# Side-chain substitutions at a nanobody interface

The target was a bacterial type I restriction enzyme R protein N-terminal domain-containing protein.

Target sequence: MSEPFRTRTDGGRTLVHDPVRRKWVALTPEEGVRQRLLADLLRLGYPVGLLAVERGVVFGGRTWRADVVAYGRDQRPLLLAECKAPGVPIDQTTFDQLARYNAVLDAPVLVVDNGAARYCCVRTASGWDFVDAVPRFGAG

Starting nanobody, numbered sequentially along the chain: QLQLVESGGGLVQAGGSMRLSCAASGTVTVIAMGWHRQAPGKQRELVAKIFLGSSSYDDSVKGRFTISRDNTKNTVYLQMNSLKVEDTAVYYCAAKVLSNPTRTYWGQGTQVTVSS

The predicted pose of the binder on its target:
């Protein structure tokens, strides 16, 4: 399948257009995973103006960079995603780390994606549940 | 494959306490664990679960039951205090694994009987 994002070659290296950051960035393996996820979020109705990439987050005097954050129309975090390069394994520590970062953001949707697998869990009245797909924007 | 082995069930007087244990074994990454119960003639219902550092409980057991997990042993515990006759049920351990996170794996169940 063709890639869902724009690429070009500049001086022997491949760049990808990031519609969220509105610039051309290096197409690393991890960036490819991130850009595929962003394309999927756009297709699911997430407004590009409500997405953030590599956003700085401070809590407890420490700084962390969130890979992808989607915001709701109320300006609250709606989705937090962690992107890994292909070949980086996803395990319990991946989810433990994401949950710690989410203590500050309190997003009701969490995504982990390494290109080979994408996991999505949503907060419900009874805690967290995995779902088969990232929810559409505004569907609840 | 994943195996879930419950222990700790049995007979207890009302007002008493009991601790259930469930060990998960296998070559899989366990991401969530919990307890369900099924009383005679009733549907299996969630009692408690733990995932992403968050615990949740059925309203009927809040304040009396505590779920905890030892991630180094892939073991979940259910501490049951102030037991009531209506807590009598078969208690099933439940787990979800990374390779198929929407599927629930079940233990064989352990009987808990609360006598008045």
């Amino acid at each position: 399948m063709s890639e869902p994002f724009r690429t070009r070659t500049d001086g022997g290296r491949t760049l990808v257009h990031d519609p969220v950051r509105r610039k051309w960035v290096a197409l690393t393996p991890e960036e490819g995973v991130r850009q595929r996820l962003l394309a999927d979020l756009l297709r699911l109705g997430y407004p590009v103006g409500l997405l953030a990439v590599e956003r700085g987050v401070v809590f407890g005097g420490r700084t962390w960079r969130a890979d992808v954050v989607a915001y709701g129309r109320d300006q609250r975090p709606l989705l937090l995603a962690e992107c890994k390069a292909p070949g980086v394994p996803i395990d319990q520590t991946t989810f433990d780390q994401l949950a710690r970062y989410n203590a500050v953001l309190d997003a009701p949707v969490l995504v982990v994606d390494n290109g080979a697998a994408r996991y999505c869990c949503v907060r419900t009245a009874s805690g967290w549940d995995f779902v088969d797909a990232v929810p559409r924007f505004g569907a609840g | 494959q994943l195996q879930l082995v419950e222990s700790g069930g049995g007979l207890v007087q009302a007002g008493g306490s009991m601790r259930l244990s469930c060990a998960a074994s296998g070559t899989v990454t366990v991401i969530a664990m919990g307890w369900h119960r099924q009383a005679p003639g009733k549907q299996r219902e969630l009692v408690a679960k733990i995932f992403l550092g968050s615990s949740s409980y059925d309203d009927s057991v809040k304040g009396r039951f505590t779920i905890s997990r030892d991630n180094t042993k892939n073991t979940v515990y259910l501490q049951m205090n102030s037991l009531k006759v209506e807590d009598t049920a078969v208690y099933y351990c439940a787990a979800k694994v990374l390779s198929n996170p929407t599927r629930t794996y079940w233990g064989q169940g352990t009987q808990v009987t609360v006598s008045s």

All structures and changes in binding described here were computed, not measured.

## 1. P101L

The P101L variant was predicted to be affinity-neutral relative to the starting design, which remained the reference. In the binder's CDR3, Pro101 had rested against target Tyr119 and Phe130, whereas leucine reached only Phe130. Binder Lys49 and Leu98 lost hydrogen bonds to target Trp128 and Tyr119, respectively, and binder Thr102 left Phe130. A new hydrogen bond from binder Arg69 to target Gln92 may have offset these losses.

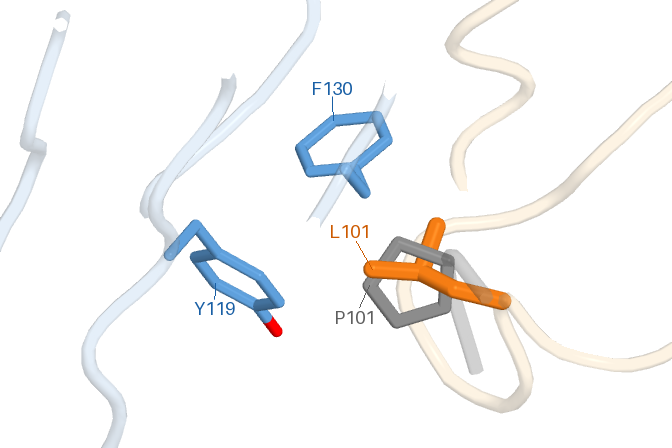
P101L beside target Tyr119 and Phe130, with the old side chain in gray, the new one in orange and target residues in blue. Throughout, dashed lines are the polar contacts of just the one model drawn; the text goes by what most predictions agree on, which may be fewer bonds.

## 2. F51H/L98V

When placed in the reference, F51H/L98V shifted predicted binding unfavorably. Phe51 in the binder's CDR2 had lain against target Cys121, Trp128 and Phe130, and Leu98 in CDR3 against target Ile90, Phe95 and Tyr119. A more polar ring and a shorter side chain might both suit these nonpolar surfaces less well. However, the variant could not be positioned reliably, and neither substitution could be blamed individually.

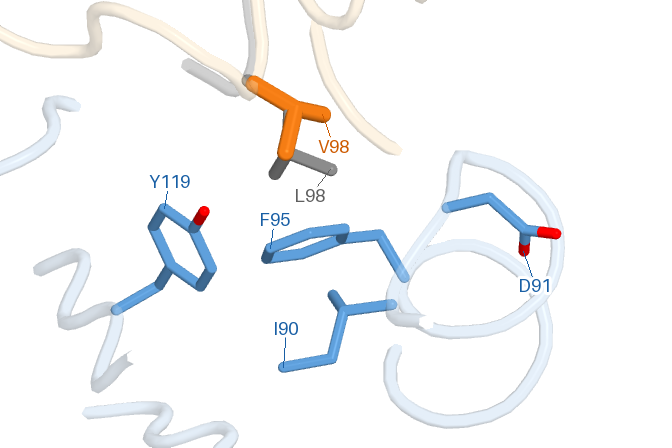
L98V near target Ile90, Asp91, Phe95 and Tyr119, with the variant superimposed on the earlier design's pose.

## 3. S56Y

S56Y was predicted to render the binder more potent at binding the target. Ser56 in CDR2 had formed a hydrogen bond to the backbone of target Ser126, and tyrosine instead packed against that residue. The broad ring probably offered this loop enough surface to outweigh the lost bond. This variant became the reference.

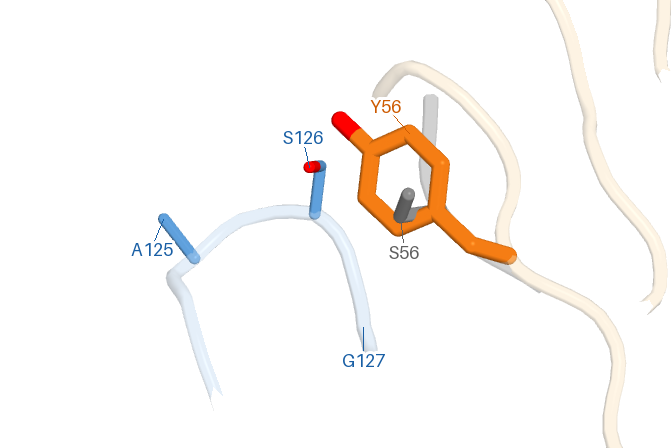
S56Y beside target Ala125, Ser126 and Gly127.

## 4. F51H/Y56F

In the modelled complex, F51H/Y56F was a strongly affinity-reducing change. It made binder position 51 more polar where it had met target Cys121, Trp128 and Phe130, and removed the hydroxyl from the binder ring beside target Ser126. No dependable binding geometry emerged. Both variants containing F51H had now fared poorly, which cast suspicion on the histidine without isolating its effect.

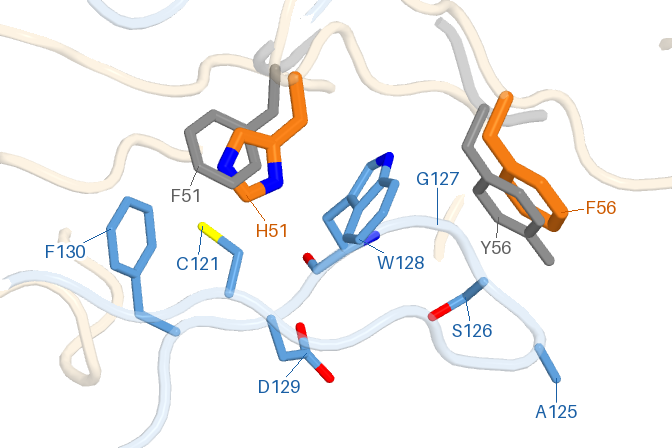
F51H/Y56F with target Cys121 and the segment from Ala125 to Phe130.

## 5. Y56F/P101N

Introducing Y56F/P101N into the reference shifted computed binding sharply for the worse. Binder Tyr56 had contacted target Ser126, and binder Pro101 the rings of target Tyr119 and Phe130. The new contacts were too uncertain to assign. A polar, more flexible asparagine may have been a poor partner for those rings, but loss of the tyrosine hydroxyl could also have contributed.

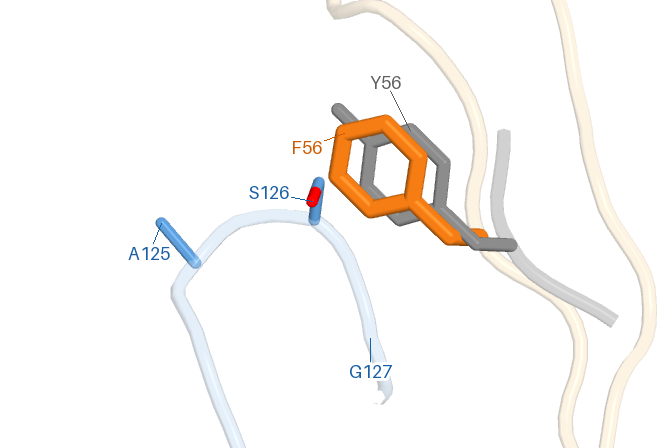
Y56F beside target Ala125, Ser126 and Gly127.

## 6. T29Q/I31V

T29Q/I31V made the nanobody a more potent binder in the prediction. In CDR1, Thr29 had only grazed target Asp91 and Gln92, while the longer glutamine settled against Asp91. Binder Val31 preserved the contact that isoleucine had made with target Phe130, and binder Thr102 gained a hydrogen bond to target Asp132. Glutamine's reach offered a plausible explanation, although the substitutions were not tested separately. Both joined S56Y in the reference.

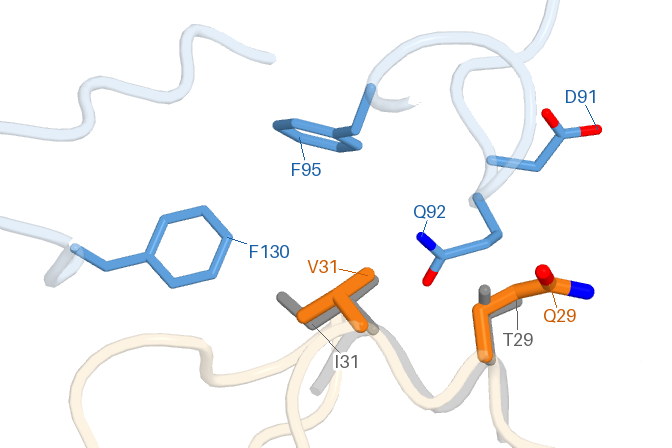
T29Q/I31V with target Asp91, Gln92, Phe95 and Phe130.

## 7. V30L

The V30L variant was computed to be affinity-reducing. Val30 in the binder's CDR1 made only marginal contact with target Gln92, and the larger leucine did no more. The contacts did not explain the decline, and valine was retained.

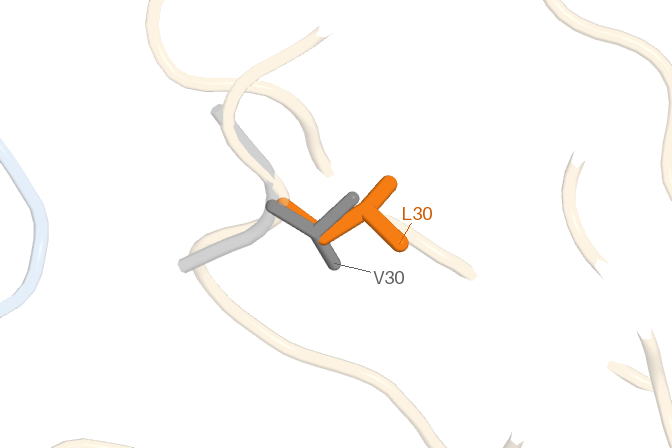
V30L, with no target residue near enough to be drawn.

## 8. L98V

Placed alone in the reference, L98V moved predicted binding in an unfavorable direction. Valine kept the contacts with target Ile90, Asp91 and Tyr119 and made a backbone hydrogen bond to Tyr119, but it no longer reached Phe95. Binder Lys49 also lost contact with target Gly127, and binder Thr102 lost its packing against target Val131 and its hydrogen bond to Asp132. Leucine's extra length appeared useful for spanning the gap between the target's helix at Phe95 and its strand at Tyr119.

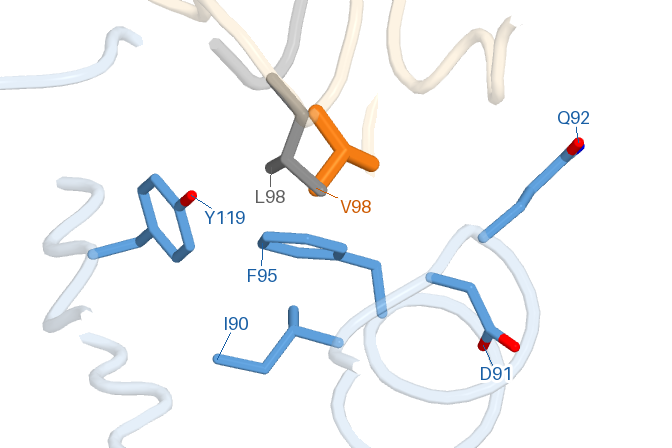
L98V among target Ile90, Asp91, Gln92, Phe95 and Tyr119.

## 9. K49E

K49E was predicted to leave the binder far less potent than the reference. Lys49 in CDR2 had formed a salt bridge with target Asp129, lain against Gly127 and hydrogen-bonded to the backbone of Ser126 and Trp128. Glutamate merely brushed Trp128. Its carboxylate could not donate those hydrogen bonds and was probably repelled by Asp129. Binder Lys96 picked up a salt bridge to that aspartate, but this did not rescue the variant.

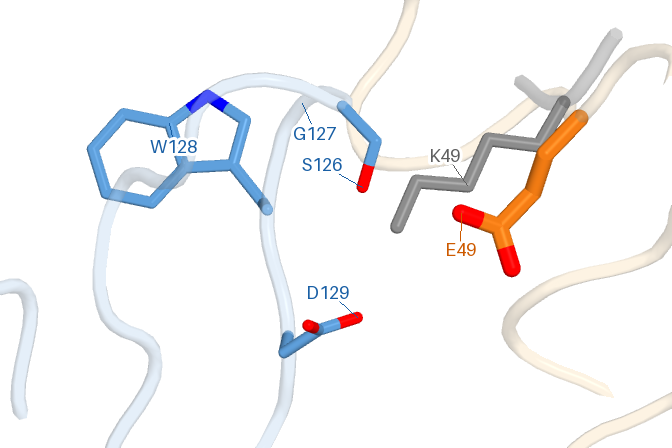
K49E beside target Ser126, Gly127, Trp128 and Asp129.

## 10. Y56H

For the modelled complex, Y56H was an affinity-neutral change. Histidine maintained the contact with target Ser126 and extended it to Gly127, while binder Lys96 formed a salt bridge with target Asp129. The added contacts brought no clear advantage, suggesting that either polar aromatic side chain could cover this loop adequately. The reference kept Tyr56.

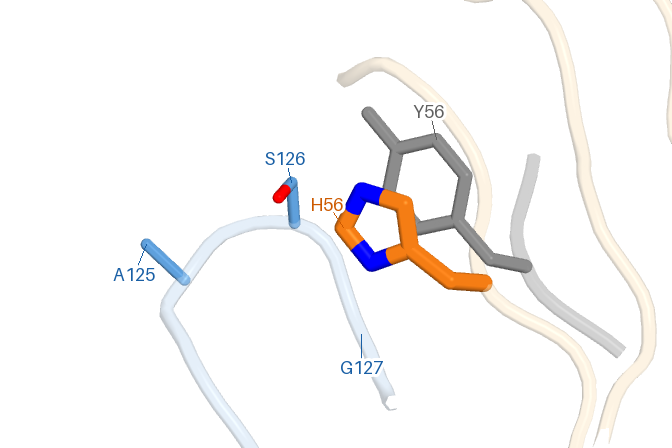
Y56H beside target Ala125, Ser126 and Gly127.

## 11. P101L

In a reference now carrying T29Q/I31V/S56Y, P101L shifted predicted binding very unfavorably. Leucine still touched target Tyr119 and Phe130, but neighboring binder Thr102 lost its packing against target Phe130 and Val131, and binder Lys49 parted from target Gly127. Proline's rigid ring may have held CDR3 in a shape that seated Thr102. Because the same substitution had been neutral in the starting design, any such role apparently depended on the surrounding sequence.

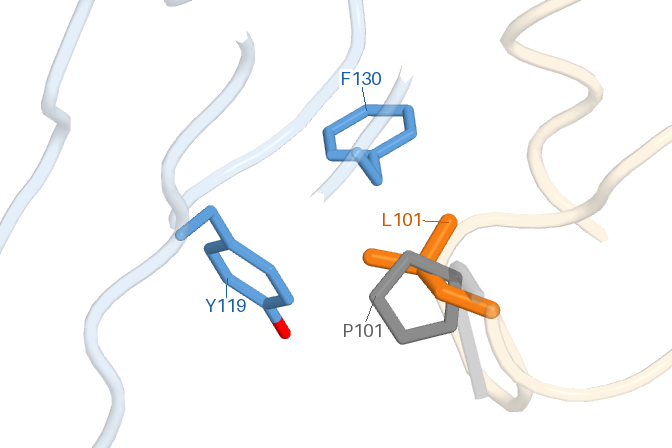
P101L with target Tyr119 and Phe130.

## 12. V30T/K49M

V30T/K49M rendered the binder much less potent by computation. Binder Val30 had only skimmed target Gln92, whereas binder Lys49 had engaged the target from Ser126 to Asp129. Methionine resembles lysine in shape but lacks its charged, hydrogen-bond-donating tip, making it the likelier cause. This remained an inference, since threonine arrived with it and the complex could not be modelled with confidence.

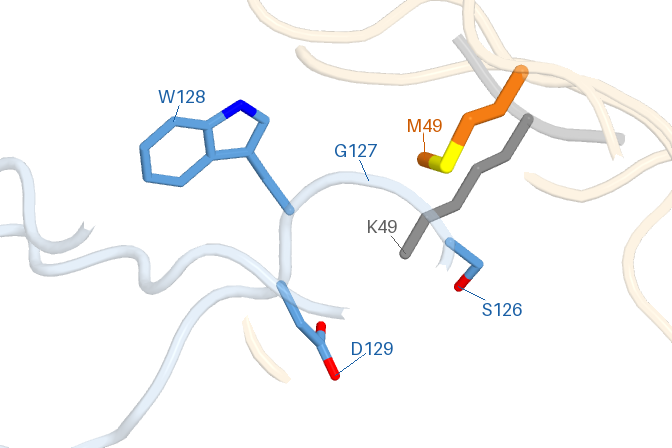
K49M beside target Ser126, Gly127, Trp128 and Asp129.

## 13. S99P

The S99P variant was predicted to be affinity-enhancing. Ser99 in the binder's CDR3 had made no persistent contact with the target, and proline only lightly touched target Tyr119. So small a contact hardly explained the gain. Proline may instead have restricted the loop backbone and steadied nearby Leu98 and Pro101 of the binder. The substitution was carried into the reference.

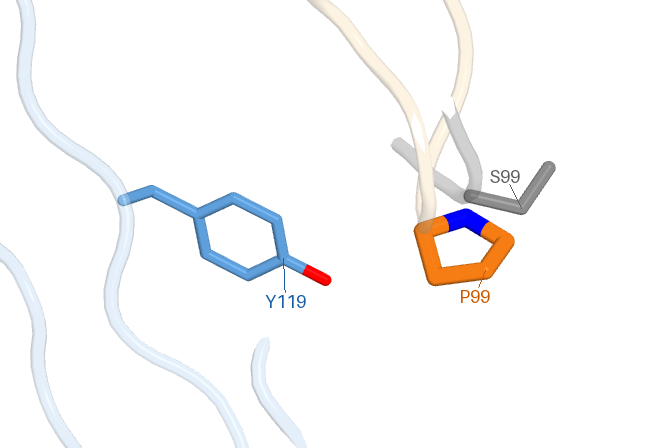
S99P near target Tyr119.

## 14. K49Q

When introduced into the reference, K49Q shifted modelled binding unfavorably. Glutamine kept the hydrogen bond to the backbone of target Ser126 but lost the packing against that residue, the bond to Trp128 and the salt bridge with Asp129. Binder Leu52 also lost contact with target Cys121. New contacts from binder Phe51 to target Asp129, and from binder Tyr56 to target Gly127 and Trp128, did not compensate. Together with the glutamate and methionine variants, this suggested that positive charge mattered at position 49.

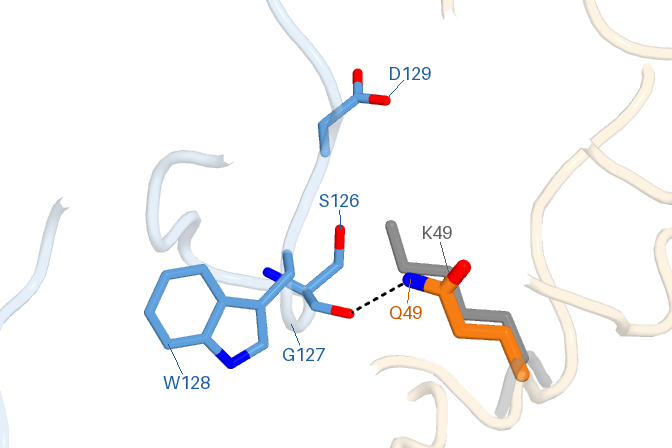
K49Q beside target Ser126, Gly127, Trp128 and Asp129.

## 15. F51W

F51W was predicted to make the binder less potent than the reference. Tryptophan retained phenylalanine's contacts with target Cys121, Trp128 and Phe130 and also reached Phe95, so the contacts alone did not account for the loss. The bulkier indole may have fitted less comfortably, or its polar NH, a feature shared with histidine, may have been ill suited to this nonpolar site.

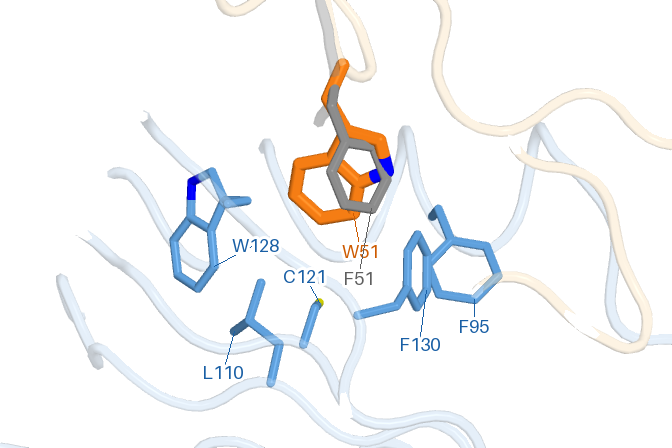
F51W among target Phe95, Leu110, Cys121, Trp128 and Phe130.

## The final design and the target's preferences

The best design was variant 13, which carried T29Q/I31V/S56Y/S99P and was predicted to bind far better than the starting nanobody. Its interface was modelled with confidence.

Final sequence: QLQLVESGGGLVQAGGSMRLSCAASGTVQVVAMGWHRQAPGKQRELVAKIFLGSSYYDDSVKGRFTISRDNTKNTVYLQMNSLKVEDTAVYYCAAKVLPNPTRTYWGQGTQVTVSS

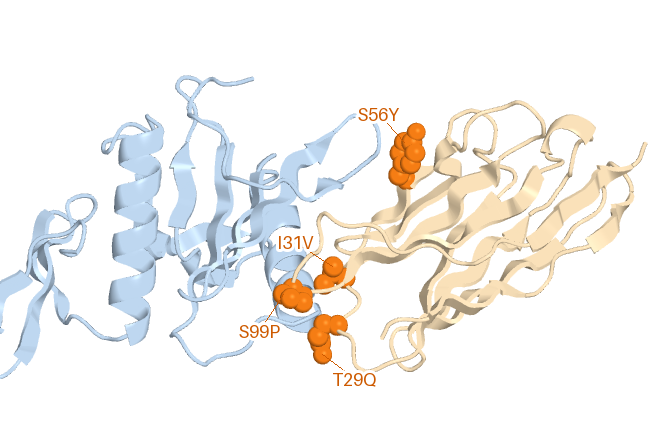
The whole final complex, with the target in pale blue, the binder in pale orange and the side chains that differ from the start as orange spheres.

The predictions favored a binder that covered the target's nonpolar surface with side chains of matching size. Binder Phe51 met target Cys121, Trp128 and Phe130, while binder Leu98 spanned target Ile90, Asp91, Phe95 and Tyr119. Binder Val31 added contacts with target Phe95 and Phe130, and binder Leu52, which was never varied, lay against target Phe95, Ala99, Leu110, Cys121 and Trp128. Beside this patch, the preferred polar anchor was binder Lys49, pairing with target Asp129 and donating hydrogen bonds to the adjacent backbone.

Around that core, the predictions favored tyrosine or histidine at binder position 56 against the target's Ser126 loop, and binder Gln29, introduced together with Val31, against target Asp91 and Gln92. In CDR3 they favored prolines at 99 and 101, with Thr102 lying along target Phe130 to Asp132. They disfavored removing or reversing the charge at binder position 49, enlarging Phe51 to tryptophan, shortening Leu98, and placing leucine at 30 or, in the improved background, at 101. Histidine at 51, phenylalanine at 56 and asparagine at 101 appeared only in unfavorable pairs, so their individual costs remained uncertain.